Nanobody variants against V-type ATP synthase subunit F

Target, bacterial V-type ATP synthase subunit F: MNQKAEVAAIGTDESILIFNAVGIRTFMTKSMTEADQIIFQLVNQKFKIIYVSEEIYSNIPETILKYQSQTFPVIIPIPTKEGSQNVGLKKIQENVEKAIGINIF

Starting nanobody, numbered sequentially along the chain: EVQLVESGGGLVQAGGSLRLFCAASGFKFDRDFWAWLRQAPGKRREWVALISNSGNAFYAKSVKDRFTISRDNAKNTVSLQMNSLKPEDTAIYFCAKGVQINRFGSLSWGQGTQVTVSS

Predicted starting complex, target first:
């Protein structure tokens, strides 16, 4: 069975929409409780890569620890100071392709 | 459901300007965003600009301060003003329209319009 990579992004402001524009499943929330629930749902759906804004990443350490020893999901923080730059987006696309071997476009 | 038609592409000299337009037809969503992407020969499609439902604009570093994205909700259109064009801006430009957060997966693209910048 061909496994299409499941990649998602969770952020706290509209800059996260850049990910949606390139085909990444995207969520926006300022609630850490909601962010944690979204991650749980994505894990149940077998998502392999979950980008989270740095603010979220820093505020859910128990969740990060829970998945740290597993091959998937890989939870990757997005630096907030660079969130809207095309350089960051290209790097994310490259990392996804390397990790799962699939072009998400 | 939603169909997007880009226009305004063409051949322009380096340093020149061009304005792209995109019109959407079909259902309107309460919360949406527009984006422009581009694909140069032999390269992957890359994001260029995005304008949110609230009107906040975001730009790729390579086009910031040269390109301006604007939306017209009454006409259900988006435009991209491209100034100080460089040969590396040569690409097919695609318009995209999507639903903001928590309703992802409703992203539509047009067929694209060619922009060629000659030196």
């Amino acid at each position: 069975m061909n496994q299409k990579a499941e990649v998602a992004a969770i952020g706290t402001d509209e800059s996260i929409l850049i990910f949606n524009a390139v085909g990444i499943r995207t969520f926006m929330t300022k609630s850490m409780t909601e962010a944690d629930q979204i991650i749980f749902q994505l894990v149940n759906q077998k998502f392999k890569i979950i980008y989270v804004s740095e603010e979220i990443y820093s505020n859910i350490p128990e969740t990060i620890l829970k998945y740290q020893s597993q091959t998937f999901p890989v939870i990757i923080p997005i630096p907030t100071k660079e969130g809207s730059q095309n350089v960051g987006l290209k790097k994310i696309q490259e990392n996804v392709e390397k990790a799962i071997g699939i072009n998400i476009f | 459901e939603v169909q997007l038609v880009e226009s305004g592409g063409g051949l322009v000299q380096a340093g020149g300007s061009l304005r792209l337009f995109c019109a959407a037809s079909g259902f309107k969503f309460d919360r949406d965003f527009w984006a422009w992407l581009r694909q140069a020969p032999g390269k992957r499609r890359e994001w260029v600009a995005l304008i949110s439902n609230s009107g906040n604009a975001f730009y790729a570093k390579s086009v910031k301060d040269r390109f301006t994205i604007s939306r017209d909700n009454a006409k259900n259109t988006v435009s991209l003003q491209m100034n100080s064009l460089k040969p590396e801006d040569t690409a097919i430009y695609f318009c995209a329209k999507g639903v903001q957060i928590n309703r992802f997966g409703s992203l539509s693209w047009g067929q694209g319009t060619q922009v060629t910048v000659s030196s």

Every structure and every effect on binding given here was computed, not measured.

The first candidate carried L107P in CDR3, where the leucine rested against target A21. For L107P, predicted binding to the target was much higher. The proline touched target A21 and G23, and the nanobody shifted, bringing its W47 against target Q93 and breaking its R44 salt bridge to target E97. Proline may have helped by restraining the loop. The substitution was kept.

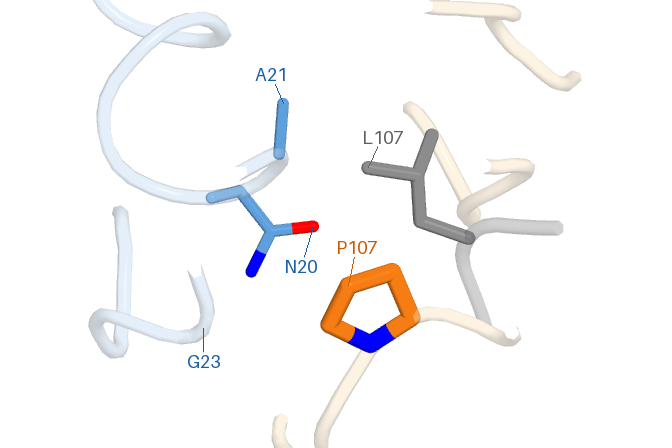
L107P beside target N20, A21 and G23, with the old side chain gray, the new one orange and target residues blue. Dashes in these pictures mark polar contacts in a single prediction; the description keeps to bonds found in a majority of the models.

The next candidate combined L50I and Y59T in CDR2 with F104H in CDR3. L50 lay against target L17 and I18, Y59 grazed target L89, and F104 touched target F27. Against the best design so far, this variant was predicted to bind far more weakly. It could not be placed reliably on the target, leaving the cause unresolved.

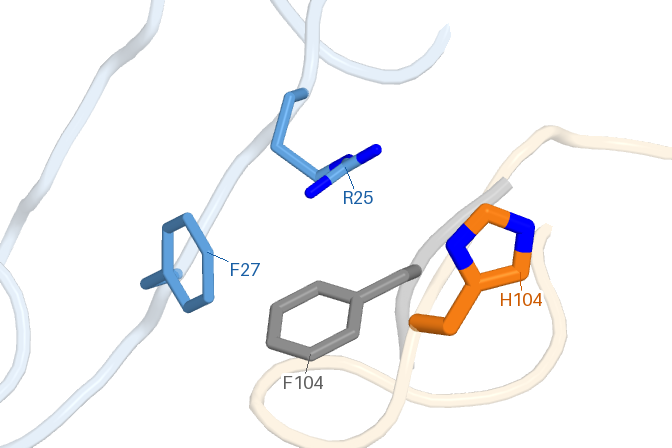
F104H near target R25 and F27.

G105F replaced a CDR3 glycine that only brushed target N20. The predicted result for G105F was a setback. The phenylalanine met target L17 and N20, and its backbone hydrogen-bonded to target N20 and T26. However, the nanobody shifted, separating its W47 from target Q93 and its R44 from target G101, which may have outweighed those gains.

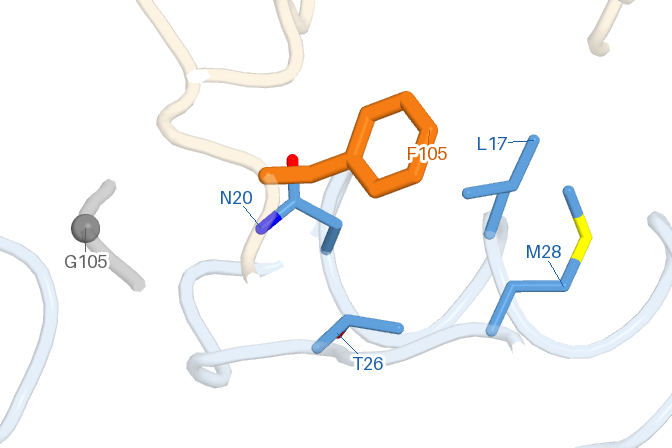
G105F among target L17, N20, T26 and M28, with the old binder overlaid on the new pose.

G105F was then joined by F104E and, in CDR1, F33Y. F33 covered target L17, N20 and A21, F104 touched target F27, and G105 skimmed target N20. The call for this trio was that predicted binding went up. Y33 kept the ring contacts and added hydrogen bonds to target N20 and the A21 backbone, while E104 formed a salt bridge with target R25 and still touched F27. Binder F105 nestled against target L17, N20 and M28, and the backbones of binder F105 and R103 bonded to those of target T26 and M28. CDR3 thus appeared to pair with the target's strand, although binder P107 left target A21 and G23. No single substitution could be credited, and all three were carried forward.

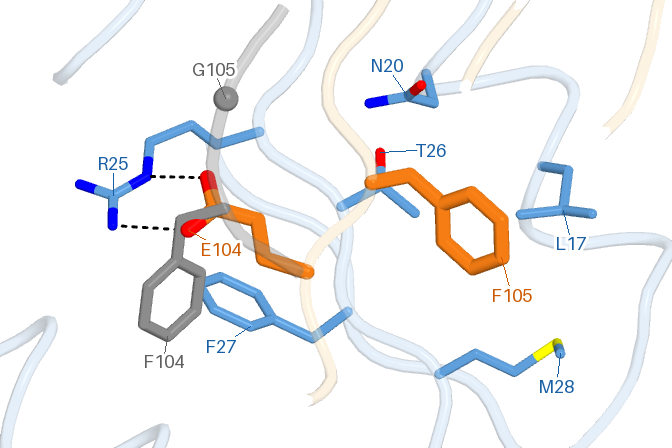
F104E and G105F with target L17, N20 and R25 to M28, the old binder overlaid on the new pose.

E104I exchanged the glutamate that paired with target R25 and leaned on F27. For E104I, modelled binding was lower. Isoleucine found no lasting contact, and the backbone bond from binder R103 to target M28 disappeared. The charge pair probably helped hold the loop along the strand.

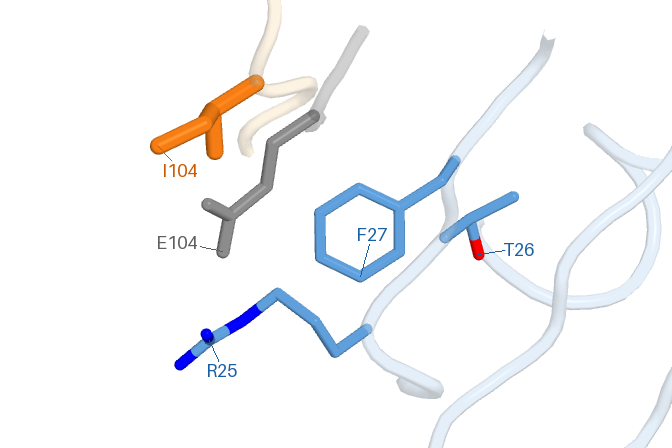
E104I beside target R25, T26 and F27.

R103D, E104Q and P107L came together in CDR3. R103 had a salt bridge to target E34 and a backbone bond to M28, E104 paired with target R25, and P107 now touched target N20. Compared with the best design so far, the variant was expected to bind much more weakly. The backbone bond survived and L107 reached target A21, but binder W109 lost its packing there and both salt bridges vanished. Placing aspartate near target E34 plausibly added repulsion.

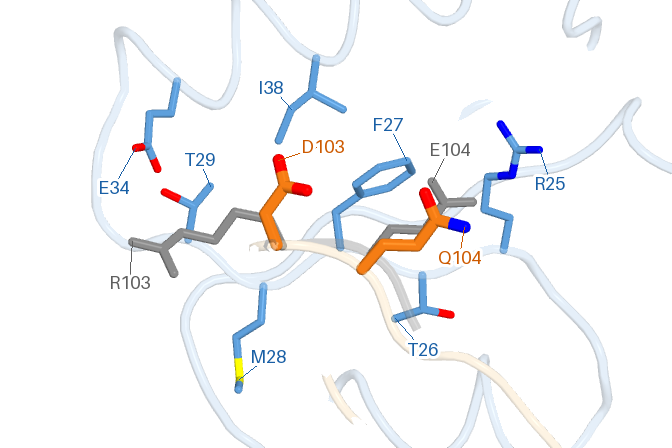
R103D and E104Q with target R25 to T29, E34 and I38.

Y33Q replaced the tyrosine that covered target L17, N20 and A21 and hydrogen-bonded to the latter two. In summary, Y33Q was a large predicted setback. Glutamine retained only the contact with target L17 and the bond to N20, and binder W109 stopped packing against target A21. A polar group apparently could not stand in for the ring.

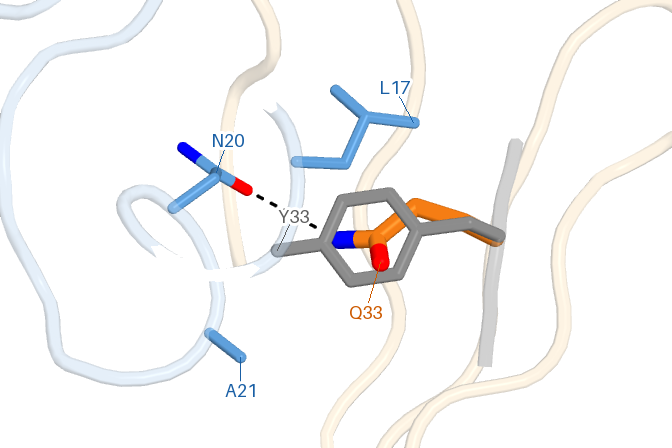
Y33Q facing target L17, N20 and A21.

F58T removed a CDR2 ring that lay on target E14 and S15. The call for F58T was that computed binding stayed about flat. Threonine made no persistent contact, suggesting that the ring contributed little here. The substitution was not kept.

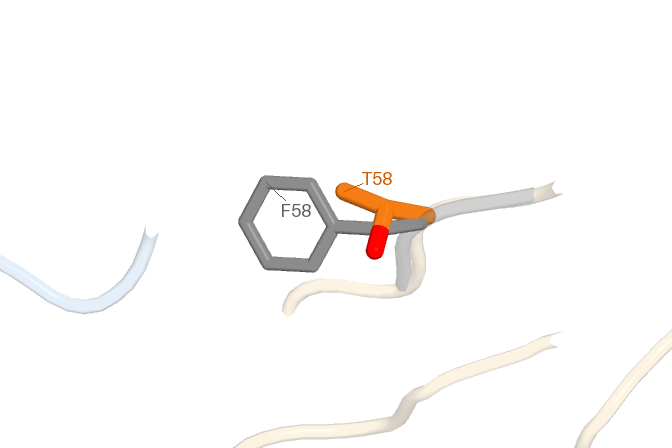
F58T with the old binder overlaid on the new pose and no target residue near enough to draw.

Another candidate combined N56F and Y59L in CDR2 with S106Y in CDR3. N56 hydrogen-bonded to target E14, while Y59 and S106 only grazed target L89 and N20, respectively. For this set, predicted binding was higher. F56 had no stable partner, and L59 and Y106 remained marginal, so the contacts did not explain the gain. All three substitutions were carried forward.

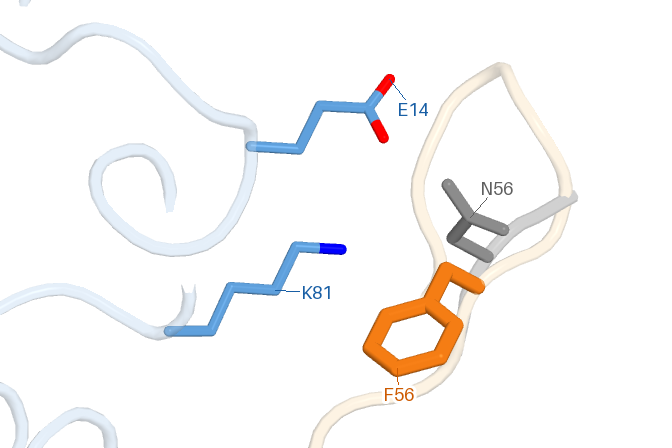
N56F near target E14 and K81.

P107K replaced the proline resting on target N20. Against the best design so far, the P107K variant was modelled to bind more weakly. Lysine hydrogen-bonded to the backbone of target N20 and A21 and lay against A21, but binder framework residues L37 and W109 lost their hold on that alanine. The longer, flexible side chain may have displaced more useful contacts than it made.

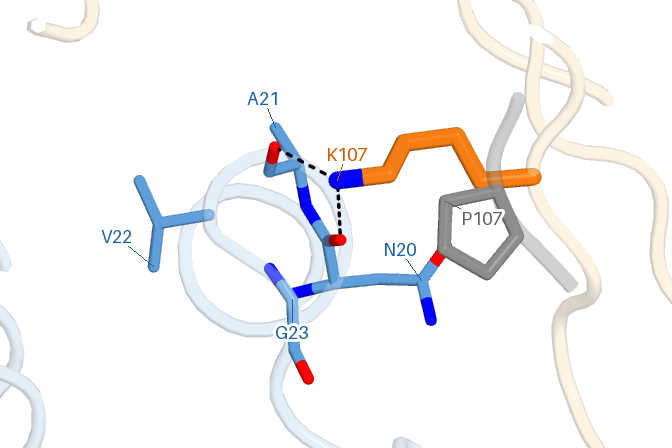
P107K beside target N20, A21, V22 and G23.

P107K was also tried with F58L and, in CDR1, R31N. P107 touched target N20, F58 spanned target E14, S15 and L89, and R31 skimmed target M28. The combination amounted to a predicted setback. L58 kept only target L89, N31 remained peripheral, and K107 bonded as before, with binder L37 and W109 again losing contacts to target A21. The lysine alone could have accounted for the decline.

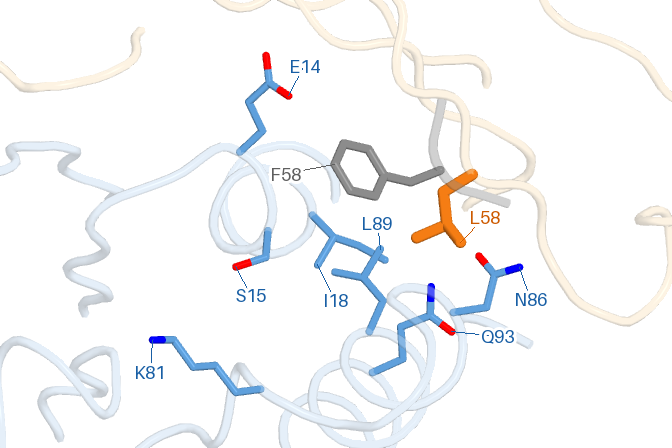
F58L with target residues including E14, S15, I18 and L89.

G98N added a side chain at a CDR3 glycine that scarcely reached target N20. The call for G98N was that predicted binding went sharply down. Asparagine hydrogen-bonded to target N20, but binder W109 no longer packed against target A21. The position may need glycine's small size or backbone freedom.

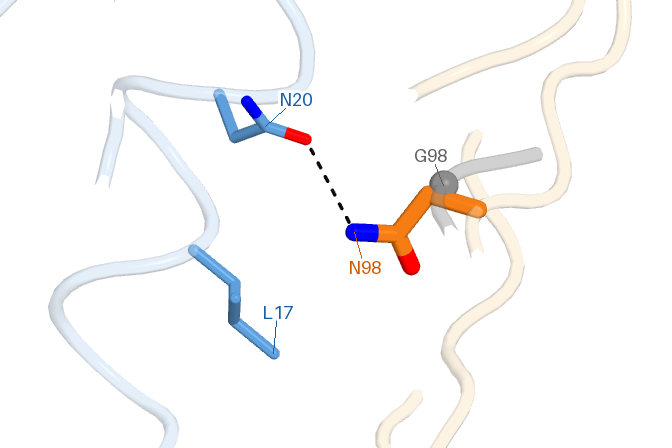
G98N next to target L17 and N20.

R31D reversed the charge of a CDR1 residue in faint contact with target M28. For R31D, expected binding was roughly steady. Aspartate made no regular contact, consistent with a position at the edge of the interface. R31 was retained.

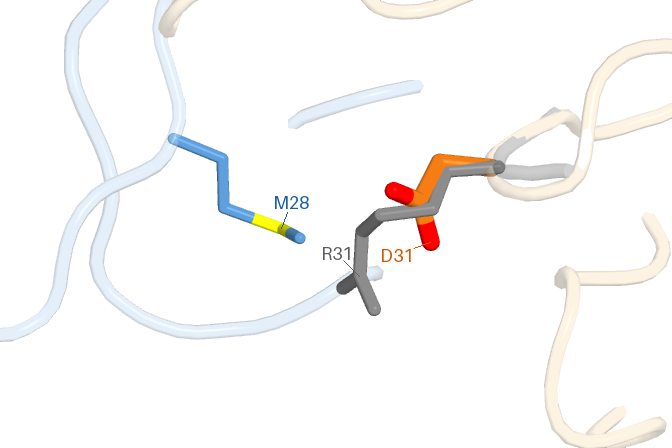
R31D near target M28.

S54I in CDR2 was combined with E104L and F105N. S54 hydrogen-bonded to target E14, E104 paired with target R25, and the ring of binder F105 sat against target L17, N20 and M28. Relative to the best design so far, this variant was predicted to bind far more weakly. No dependable bound arrangement emerged. Removing a hydroxyl, a charge and a ring together probably cost too much support.

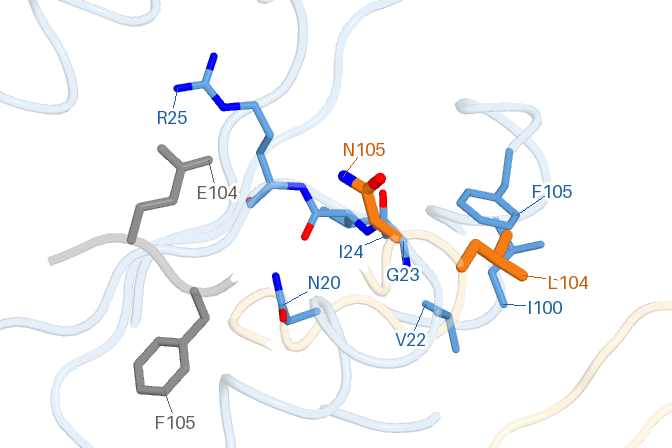
F105N and E104L overlaid on the earlier design's pose, with target residues including N20, V22, G23 and R25.

The following candidate carried N53S and F56R in CDR2 with R103G. N53 grazed target E14, F56 had no consistent partner, and R103 touched target T29, paired with E34 and bonded to the M28 backbone. Overall, this was a neutral change in predicted binding. G103 kept only the backbone bond, while R56 gained a salt bridge to target D13 and binder Q100 bonded to the target M28 backbone. Gains and losses may have cancelled, and the candidate was set aside.

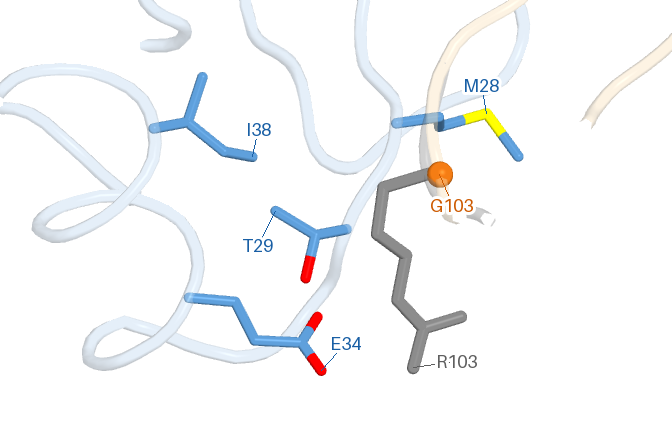
R103G with target M28, T29, E34 and I38.

Q100Y, E104F and P107L all altered CDR3. Q100 brushed target M28, E104 engaged target R25 and F27, and P107 touched target N20. The call for these three was that computed binding went far down. The complex was too uncertain to read contacts from, although losing the charge at position 104 was a plausible contributor.

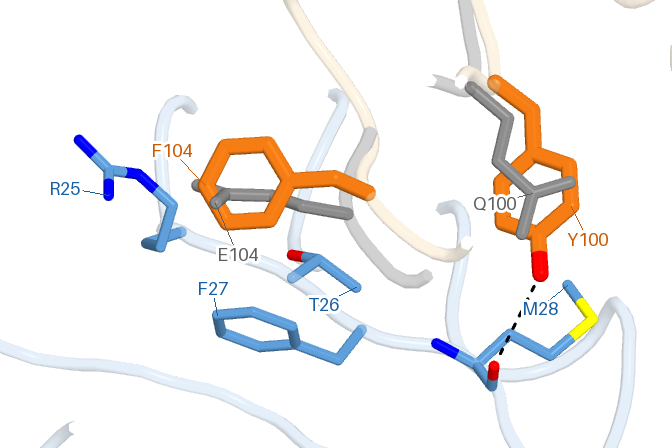
E104F and Q100Y alongside target R25 to M28.

F105P, Y106R and P107L changed consecutive CDR3 residues. Binder F105 lay against target L17, N20 and M28, with backbone bonds to N20 and T26, while Y106 grazed target N20 and P107 rested on it. The summary for this set was a large predicted setback. P105 still touched target L17 and N20 but made neither hydrogen bond, likely in part because proline lacks a backbone NH. R106 found no steady partner, and L107 packed against target A21 in place of binder L37 and W109.

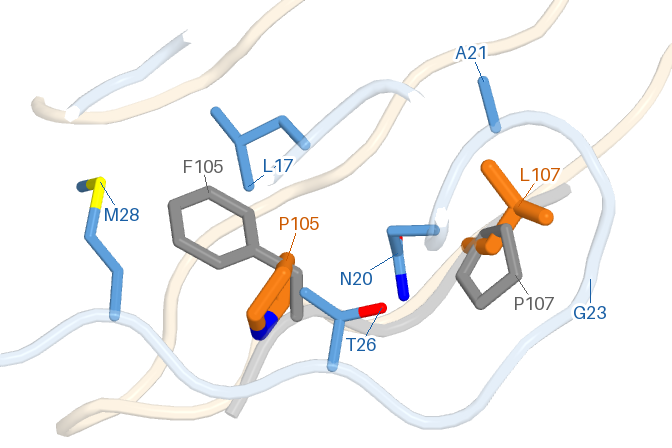
F105P and P107L among target L17, N20, A21, G23, T26 and M28.

The best design overall carried F33Y, N56F, Y59L, F104E, G105F, S106Y and L107P. Its interface was modelled with confidence, and its predicted binding was far better than that of the starting nanobody.

Final sequence: EVQLVESGGGLVQAGGSLRLFCAASGFKFDRDYWAWLRQAPGKRREWVALISNSGFAFLAKSVKDRFTISRDNAKNTVSLQMNSLKPEDTAIYFCAKGVQINREFYPSWGQGTQVTVSS

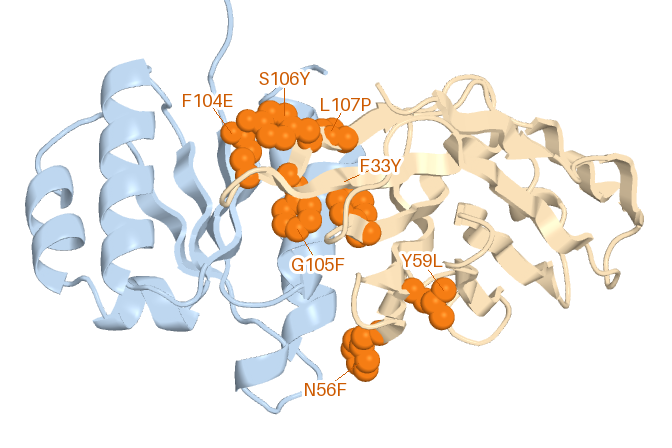
The whole final complex, with the target pale blue, the binder pale orange and side chains that differ from the start as orange spheres.

The predictions favored a binder that covered the target helix around L17, N20 and A21 while pairing with the neighboring strand. On the binder, that meant a ring with a hydrogen-bonding tip at 33, an acidic side chain at 104 facing target R25, glycine at 98 and proline at 107. Binder positions 103 and 105 supplied the backbone bonds, though phenylalanine at 105 was favored only in the company of Y33 and E104. Hydrophobic binder residues L37, W47, L50 and W109 covered target L17, I18, A21 and L89, and serines at 52 and 54 bonded to target E14. Binder positions 31 and 58 appeared more tolerant.

The predictions disfavored removing the ring at 33 or the charge at 104, and placing asparagine at 98 or lysine at 107. Added hydrogen bonds were no guarantee of improvement, particularly when the framework lost its packing against target A21.